# Minibinder design against PRELI domain-containing protein 1

The target was mitochondrial PRELI domain-containing protein 1.

Target sequence: MVTDFSFVGLIKGTWNQVSTAFWQKYPNPYSTNVLTEDVIFREVTPDNRLLSRRLLTKTGPVPRWAESFFTSFTAYYVIEDSVVDPVNKTMVTFTRNISHTHFISVKEQCVYRVNPEDSNWTEINKKAWISSSMFGLSKPVKELGLARVKDTVPNTMKGFEYILAKMMDEEKAKDMASQAQKKQ

Starting binder sequence: SEEFRRAARRFARALVEKARELLRLAREDPEEARRRLRGVRRAMRELIAIYGGEVPDDPEFWRAYRALQ

Predicted starting complex, target first:
Amino acid sequence: MVTDFSFVGLIKGTWNQVSTAFWQKYPNPYSTNVLTEDVIFREVTPDNRLLSRRLLTKTGPVPRWAESFFTSFTAYYVIEDSVVDPVNKTMVTFTRNISHTHFISVKEQCVYRVNPEDSNWTEINKKAWISSSMFGLSKPVKELGLARVKDTVPNTMKGFEYILAKMMDEEKAKDMASQAQKKQ
Amino acid sequence: SEEFRRAARRFARALVEKARELLRLAREDPEEARRRLRGVRRAMRELIAIYGGEVPDDPEFWRAYRALQ
Repeated sequence: MVTDFSFVGLIKGTWNQVSTAFWQKYPNPYSTNVLTEDVIFREVTPDNRLLSRRLLTKTGPVPRWAESFFTSFTAYYVIEDSVVDPVNKTMVTFTRNISHTHFISVKEQCVYRVNPEDSNWTEINKKAWISSSMFGLSKPVKELGLARVKDTVPNTMKGFEYILAKMMDEEKAKDMASQAQKKQ
Repeated sequence: SEEFRRAARRFARALVEKARELLRLAREDPEEARRRLRGVRRAMRELIAIYGGEVPDDPEFWRAYRALQ
């Protein structure tokens, strides 16, 4: 199957920092359309990998200029599966919408691994597959979905930057408080 | 993004043109045209439900959408 979208990027954080940030990713200012996240399955395998499934509830309120045509609120559901392998320092995620699937199906894979050129950084490799069963209209629906997937890349990267900066600020504040106590 | 907005405009225009095509078909096969127009109406609703805040304001799309309700 041909991949519809592919992106490789670098996150300025170690794999441990990024994998921790992944679980703190909601809420953040770059994903305000995620209303809820629930872990509905989690298991540690005999070879020490963490398998998880999260259910995400997403929405975008109908804008004011369209309110006369629709209700002011709609929600749709996304499944996120993940495998965290701390031995090999990889995390693989798979996401797919389970609402509106006859209109559009968006499947995404992200692989997070240690950057081979700088172990202080993490490489993210994102791939997506988009399909639609809308008879006679599948091509424009796929083009719309592709444009949306492309838009999520900067938001994903900014989201990680935000969470990592917050984690580092919290650690710096703890260090400063500890140093102040030692002087007393 | 502007790329997303352009794609949304293209899809909205494709829906409007499909609706116009089906209204012309209705002179020859009104039951089939009506059935297919329900599909176009549903597609318009799904576009708004999933992407509403990012669908550009397009008077032709909203005129067609209202007419199909």

All structures and binding changes described here were computed predictions, not laboratory measurements.

1. The first variant carried E54Y, in the binder's second helix, where Glu54 formed a salt bridge with the target's Arg148. The swap was predicted to be damaging, and the starting design remained the incumbent. Tyr54 found no steady partner on the target, although the binder's Glu46 settled more closely against target His100. A neutral ring cannot replace the charge pairing between glutamate and arginine, which probably explains the loss.

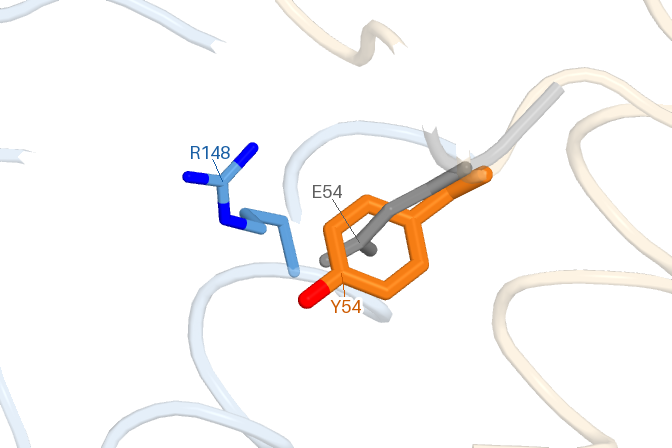
E54Y beside the target's Arg148, with the old side chain in gray, the new one in orange and the target in blue. Throughout, dashed lines are the polar contacts of just the one model drawn; the description keeps to bonds found in a majority of the models.

2. Y51L replaced a second-helix tyrosine that lay against Leu144 and Arg148, both on a target helix. This was predicted to be damaging and was dropped. Leu51 still reached Leu144 but no longer met Arg148. The longer, flatter tyrosine seemed better able to span the two, since an aromatic ring can lie against both a leucine and the extended side chain of an arginine.

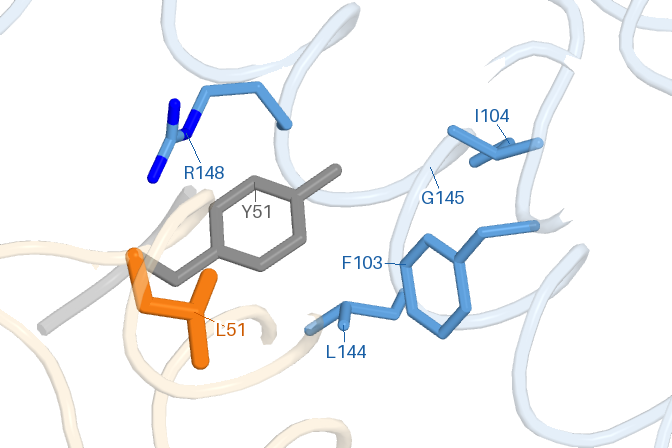
Y51L with the target's Phe103, Ile104, Leu144, Gly145 and Arg148.

3. L15E/E46A altered two helices at once. Leu15, in the first, only brushed the target's Leu137, while Glu46, in the second, hydrogen-bonded to target His100 and rested on Phe103. The pair was predicted to be severely damaging and was not kept. The model could not place the binder reliably, so there were no new contacts to interpret. A charge beside a hydrophobic loop residue and the removal of a hydrogen-bonding side chain were both plausible causes, and neither was tested alone.

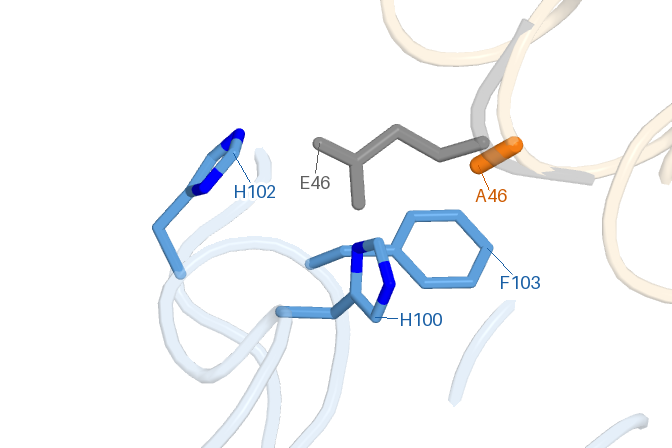
E46A near the target's His100, His102 and Phe103, with the variant laid onto the earlier design's pose.

4. A8G removed the methyl group from a first-helix alanine that made only glancing contact with the target's Leu144. The change was predicted to be highly damaging, and the incumbent stayed. Again no trustworthy binding arrangement emerged. So faint a contact hardly explains the result. Glycine favors helices much less than alanine does, so the swap may have unsettled the binder's own structure.

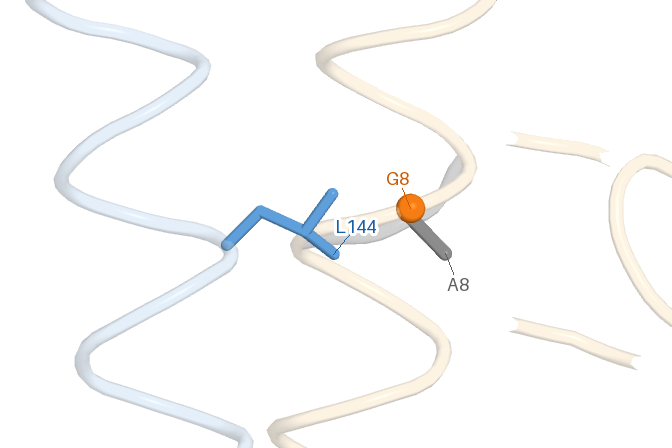
A8G next to the target's Leu144.

5. R42T/G52F changed two second-helix residues at the margins of the interface. Arg42 grazed the target's His102, and Gly52 lightly touched its Pro63 and Trp65. Together the swaps were predicted to be very damaging, and both were discarded. The binder's position on the target became uncertain. Phenylalanine may not have fitted where glycine had sat, or the β-branched threonine may have weakened the helix, but the variant could not separate these effects.

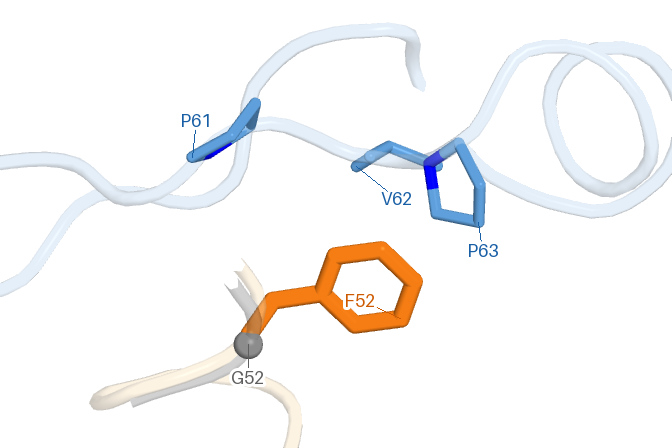
G52F beside the target's Pro61, Val62 and Pro63.

6. In E3T/R66I, the swaps fell at opposite ends of the binder. Glu3, in the first helix, had a salt bridge with the target's Lys150, and Arg66, in the third, leaned on target Phe69. The variant was predicted to be damaging and did not replace the incumbent. Thr3 only skimmed the target's Ala147, Ile66 kept the Phe69 contact, and binder Glu46 drew closer to target His100. The lost salt bridge was the most visible cost, though a share from Ile66 could not be excluded.

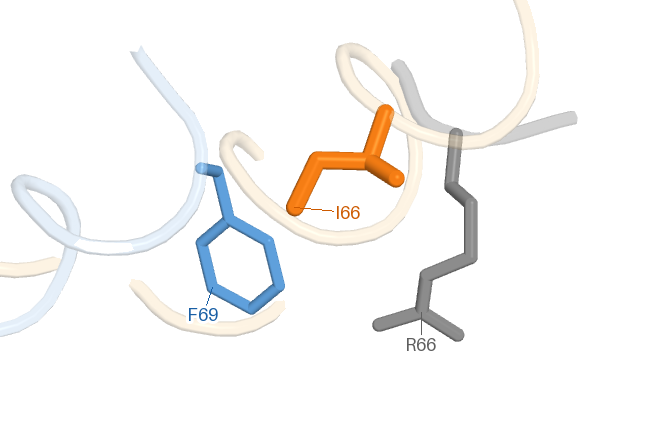
R66I against the target's Phe69.

7. A49I enlarged a second-helix alanine that had little more than a passing contact with the target's Thr74. This swap was predicted to be strongly advantageous, and the variant became the incumbent. Ile49 reached the target's Phe70, and contacts appeared elsewhere: binder Phe11 met target Met134, binder Ala43 met Phe103, and binder Arg45 hydrogen-bonded to the backbone of Phe69. The larger hydrophobic side chain probably filled space that alanine had left open and helped seat the whole helix.

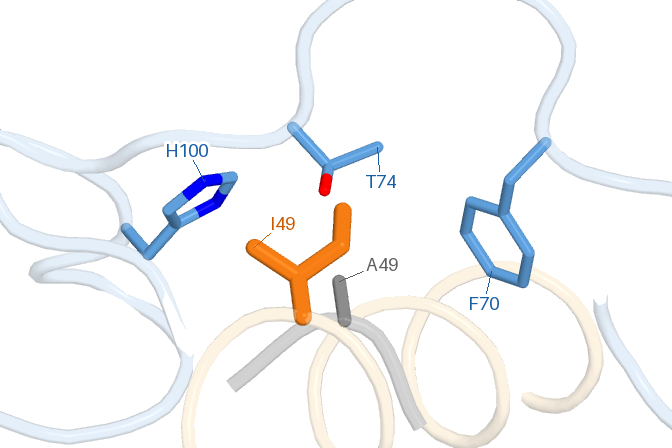
A49I among the target's Phe70, Thr74 and His100.

8. L47I/E54Y was built on the A49I design. Leu47, in the second helix, sat just within reach of the target's Phe103 and Leu144, and Glu54 still paired with Arg148. The combination was predicted to be severely damaging and was set aside. Ile47 pressed against Leu144, and Tyr54 now lay along Arg148 without the charge pairing. The binder's Ala14 and Leu15 gained contacts with target Pro140 and Leu137, while its Phe11 and Gln69 lost target Met134 and Phe69. E54Y was a suspect, having fared poorly alone, but the effect of L47I remained unknown.

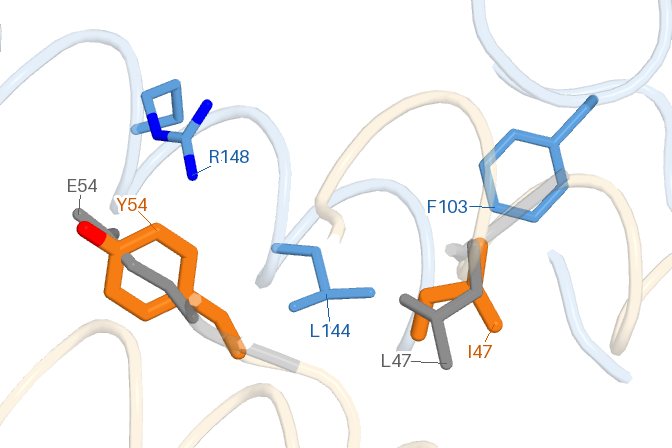
L47I/E54Y with the target's Phe103, Leu144 and Arg148.

9. E54I put a branched hydrophobic residue in place of the glutamate that bridged to the target's Arg148. It was predicted to be highly damaging, leaving the A49I design in place. Ile54 made no lasting target contact. Binder Trp62 picked up target Phe69, but the contacts that Phe11, Ala43 and Arg45 had gained with A49I disappeared. Like tyrosine, isoleucine offered the arginine no opposite charge, and that pairing may have helped hold the wider interface in position.

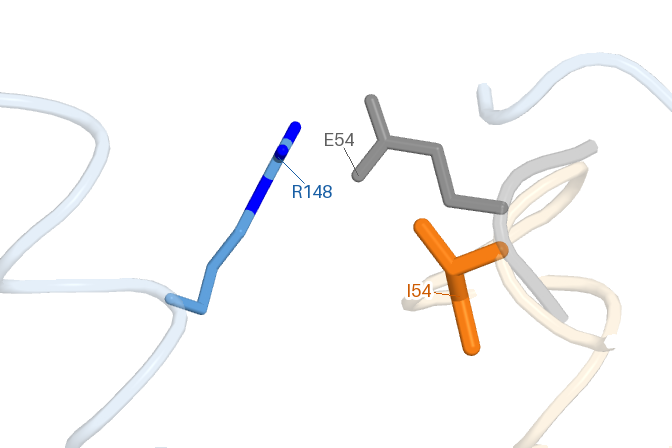
E54I near the target's Arg148.

10. I50R introduced a charge into the second helix, where Ile50 nestled against the target's His100 and Phe103. The swap was predicted to be very damaging and was not carried forward. Arg50 extended to the target's Tyr76 and Ile104 instead, and binder Tyr51 gained Phe103, but the contacts from binder Ala43 and Arg45 were lost. Arginine formed no salt bridge here, so placing its charge among largely nonpolar residues was probably costly.

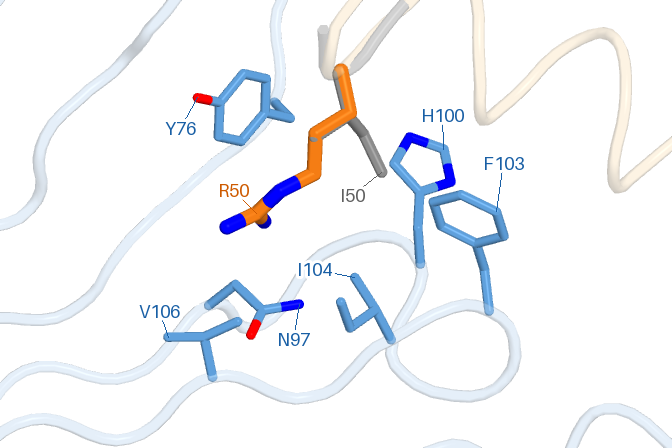
I50R with the target's Tyr76, Asn97, His100, Phe103, Ile104 and Val106.

11. F11L trimmed a first-helix phenylalanine that touched the target's Phe103, Met134, Pro140 and Val141. The model predicted it to be advantageous, and it joined A49I in the incumbent. Leu11 kept Phe103, Pro140 and Val141 and gave up Met134. The contacts alone did not explain the gain, though a smaller, more flexible side chain may have fitted this hydrophobic patch with less strain.

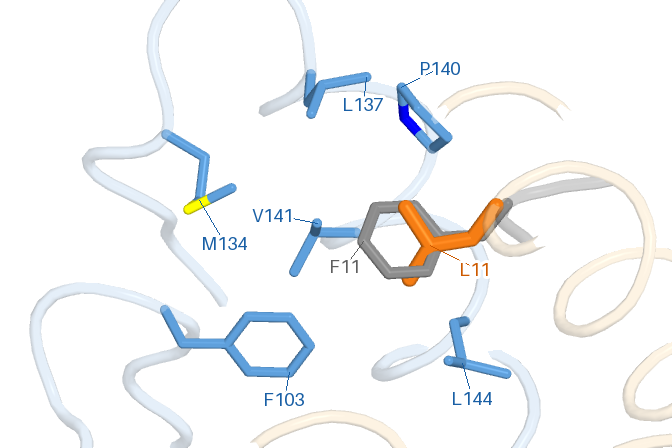
F11L among the target's Phe103, Met134, Leu137, Pro140, Val141 and Leu144.

12. L47K placed a lysine in the second helix where leucine had only loosely met the target's Phe103 and Leu144. This variant was predicted to be damaging and was dropped. Lys47 lay against Phe103, and binder Tyr51 gained target Phe103, Ile104 and Gly145. However, binder Arg45 lost its hydrogen bond, and binder Ile48 and Phe61 parted from target Trp65. An unpaired charge in nonpolar surroundings may have shifted the binder away from that tryptophan.

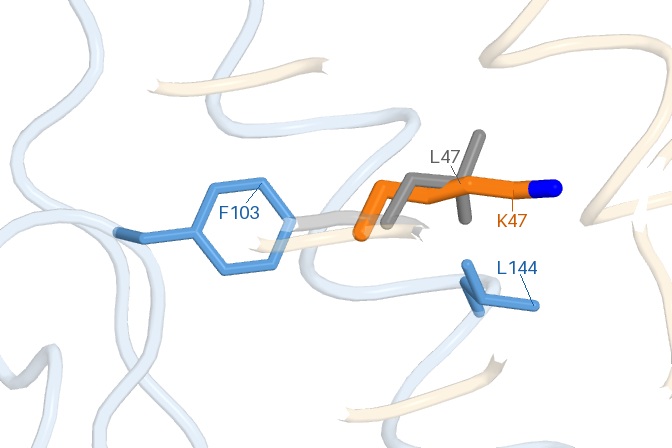
L47K beside the target's Phe103 and Leu144.

13. L11F/E54G restored the phenylalanine at position 11, where leucine contacted the target's Phe103, Pro140 and Val141, and removed the side chain that paired with Arg148. The result was predicted to be severely damaging, so the incumbent stood. Phe11 kept those partners and added Leu144, and binder Tyr51 gained Phe103, but Gly54 had no stable target contact. Both swaps probably contributed, since one reversed an earlier gain and the other removed a charge whose loss had accompanied every setback at position 54.

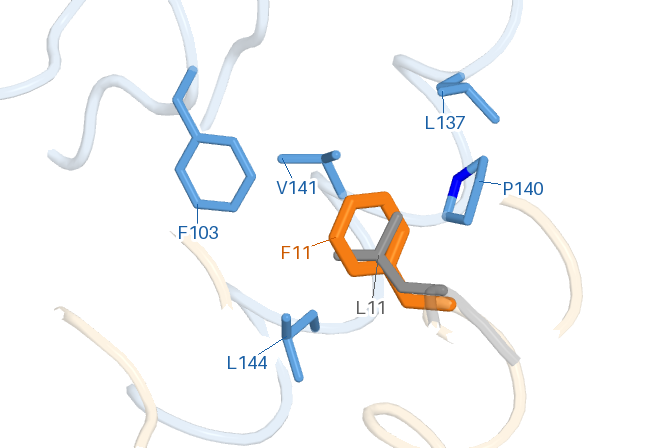
L11F with the target's Phe103, Leu137, Pro140, Val141 and Leu144.

14. F4L/G53E changed the first helix and the end of the second. Phe4 rested on the target's Leu144, Ala147 and Arg148, and Gly53 shared a backbone hydrogen bond with target Pro61. The pair was predicted to be advantageous, and both swaps entered the incumbent. Leu4 contacted Ala147, Arg148 and Asp151, whereas Glu53 only brushed Arg148. The backbone of binder Ile50 gained a hydrogen bond to Arg148, and binder Tyr51 reached target Phe103 and Ile104. In exchange, binder Arg45 lost its hydrogen bond, Ile49 left target Phe70, and Tyr65 left target Trp65. The smaller leucine may have let the binder settle around Arg148, or the added negative charge may have helped, but neither swap could be credited alone.

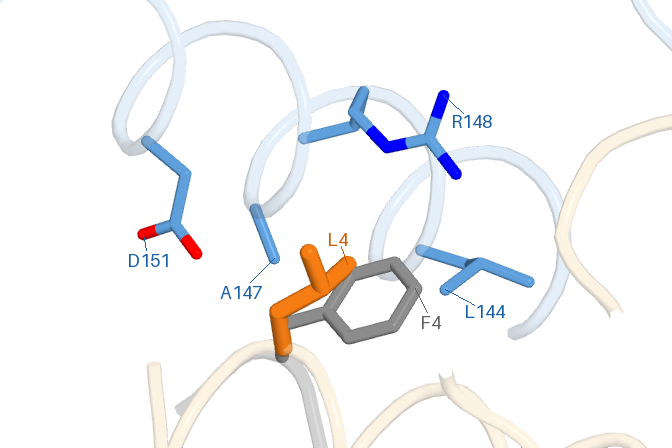
F4L against the target's Leu144, Ala147, Arg148 and Asp151.

15. I50M exchanged one hydrophobic residue for another. By now Ile50 touched the target's Tyr76, His100 and Phe103, and its backbone hydrogen-bonded to Arg148. The swap was predicted to be tolerated, with no real change, and the incumbent was retained. Met50 preserved these contacts and added Ile104, and binder Ile49 regained target Phe70. Meanwhile binder Tyr51, Val55 and Trp62 lost target Ile104, Trp65 and Phe69, respectively. Taken with I50R, this suggested that the site accepted different nonpolar shapes more readily than a positive charge.

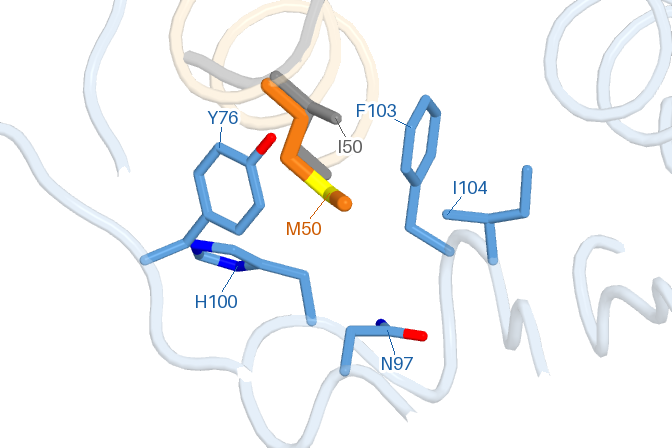
I50M among the target's Tyr76, Asn97, His100, Phe103 and Ile104.

The best design overall was variant 14, which carried F4L/F11L/A49I/G53E. It was predicted to bind far better than the starting design, and its interface was modelled with confidence.

Final binder sequence: SEELRRAARRLARALVEKARELLRLAREDPEEARRRLRGVRRAMRELIIIYGEEVPDDPEFWRAYRALQ

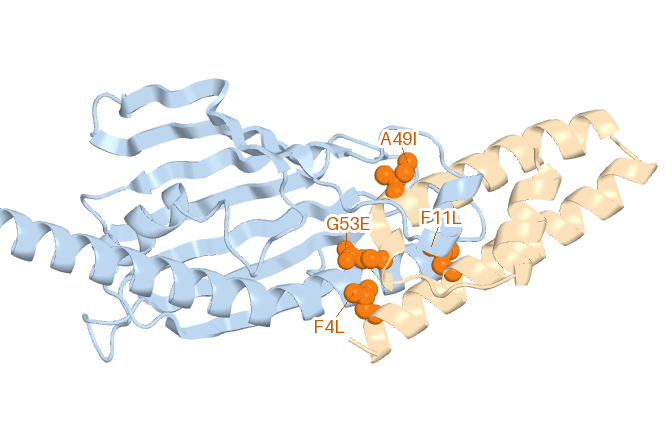
The final complex, with the target in pale blue, the binder in pale orange and the side chains that differ from the start as orange spheres.

The predictions favor a largely hydrophobic interface centered on the binder's second helix. Position 49 benefits from isoleucine over alanine, near the target's Phe70 and Thr74. Position 50 takes isoleucine or methionine against target Tyr76, His100 and Phe103, and position 51 prefers tyrosine to leucine for spanning Leu144 and Arg148. In the first helix, leucine suits position 11 better than phenylalanine, while the support for Leu4 and Glu53 applies only to the pair. Binder Ile48, Phe61, Trp62, Tyr65 and Arg66 cover the target's Trp65, Phe69 and Phe70, although most of these were never varied.

Among polar residues, the predictions favor keeping Glu54. Every variant that replaced it fared worse, even though its salt bridge to target Arg148 was not a steady feature of the final model. Glu46, bonded to target His100, and Glu3, initially paired with Lys150, also look worth keeping, on the weaker evidence of double swaps. The changes to avoid are positive charges at positions 47 and 50, glycine at position 8, and the pairs L15E/E46A and R42T/G52F.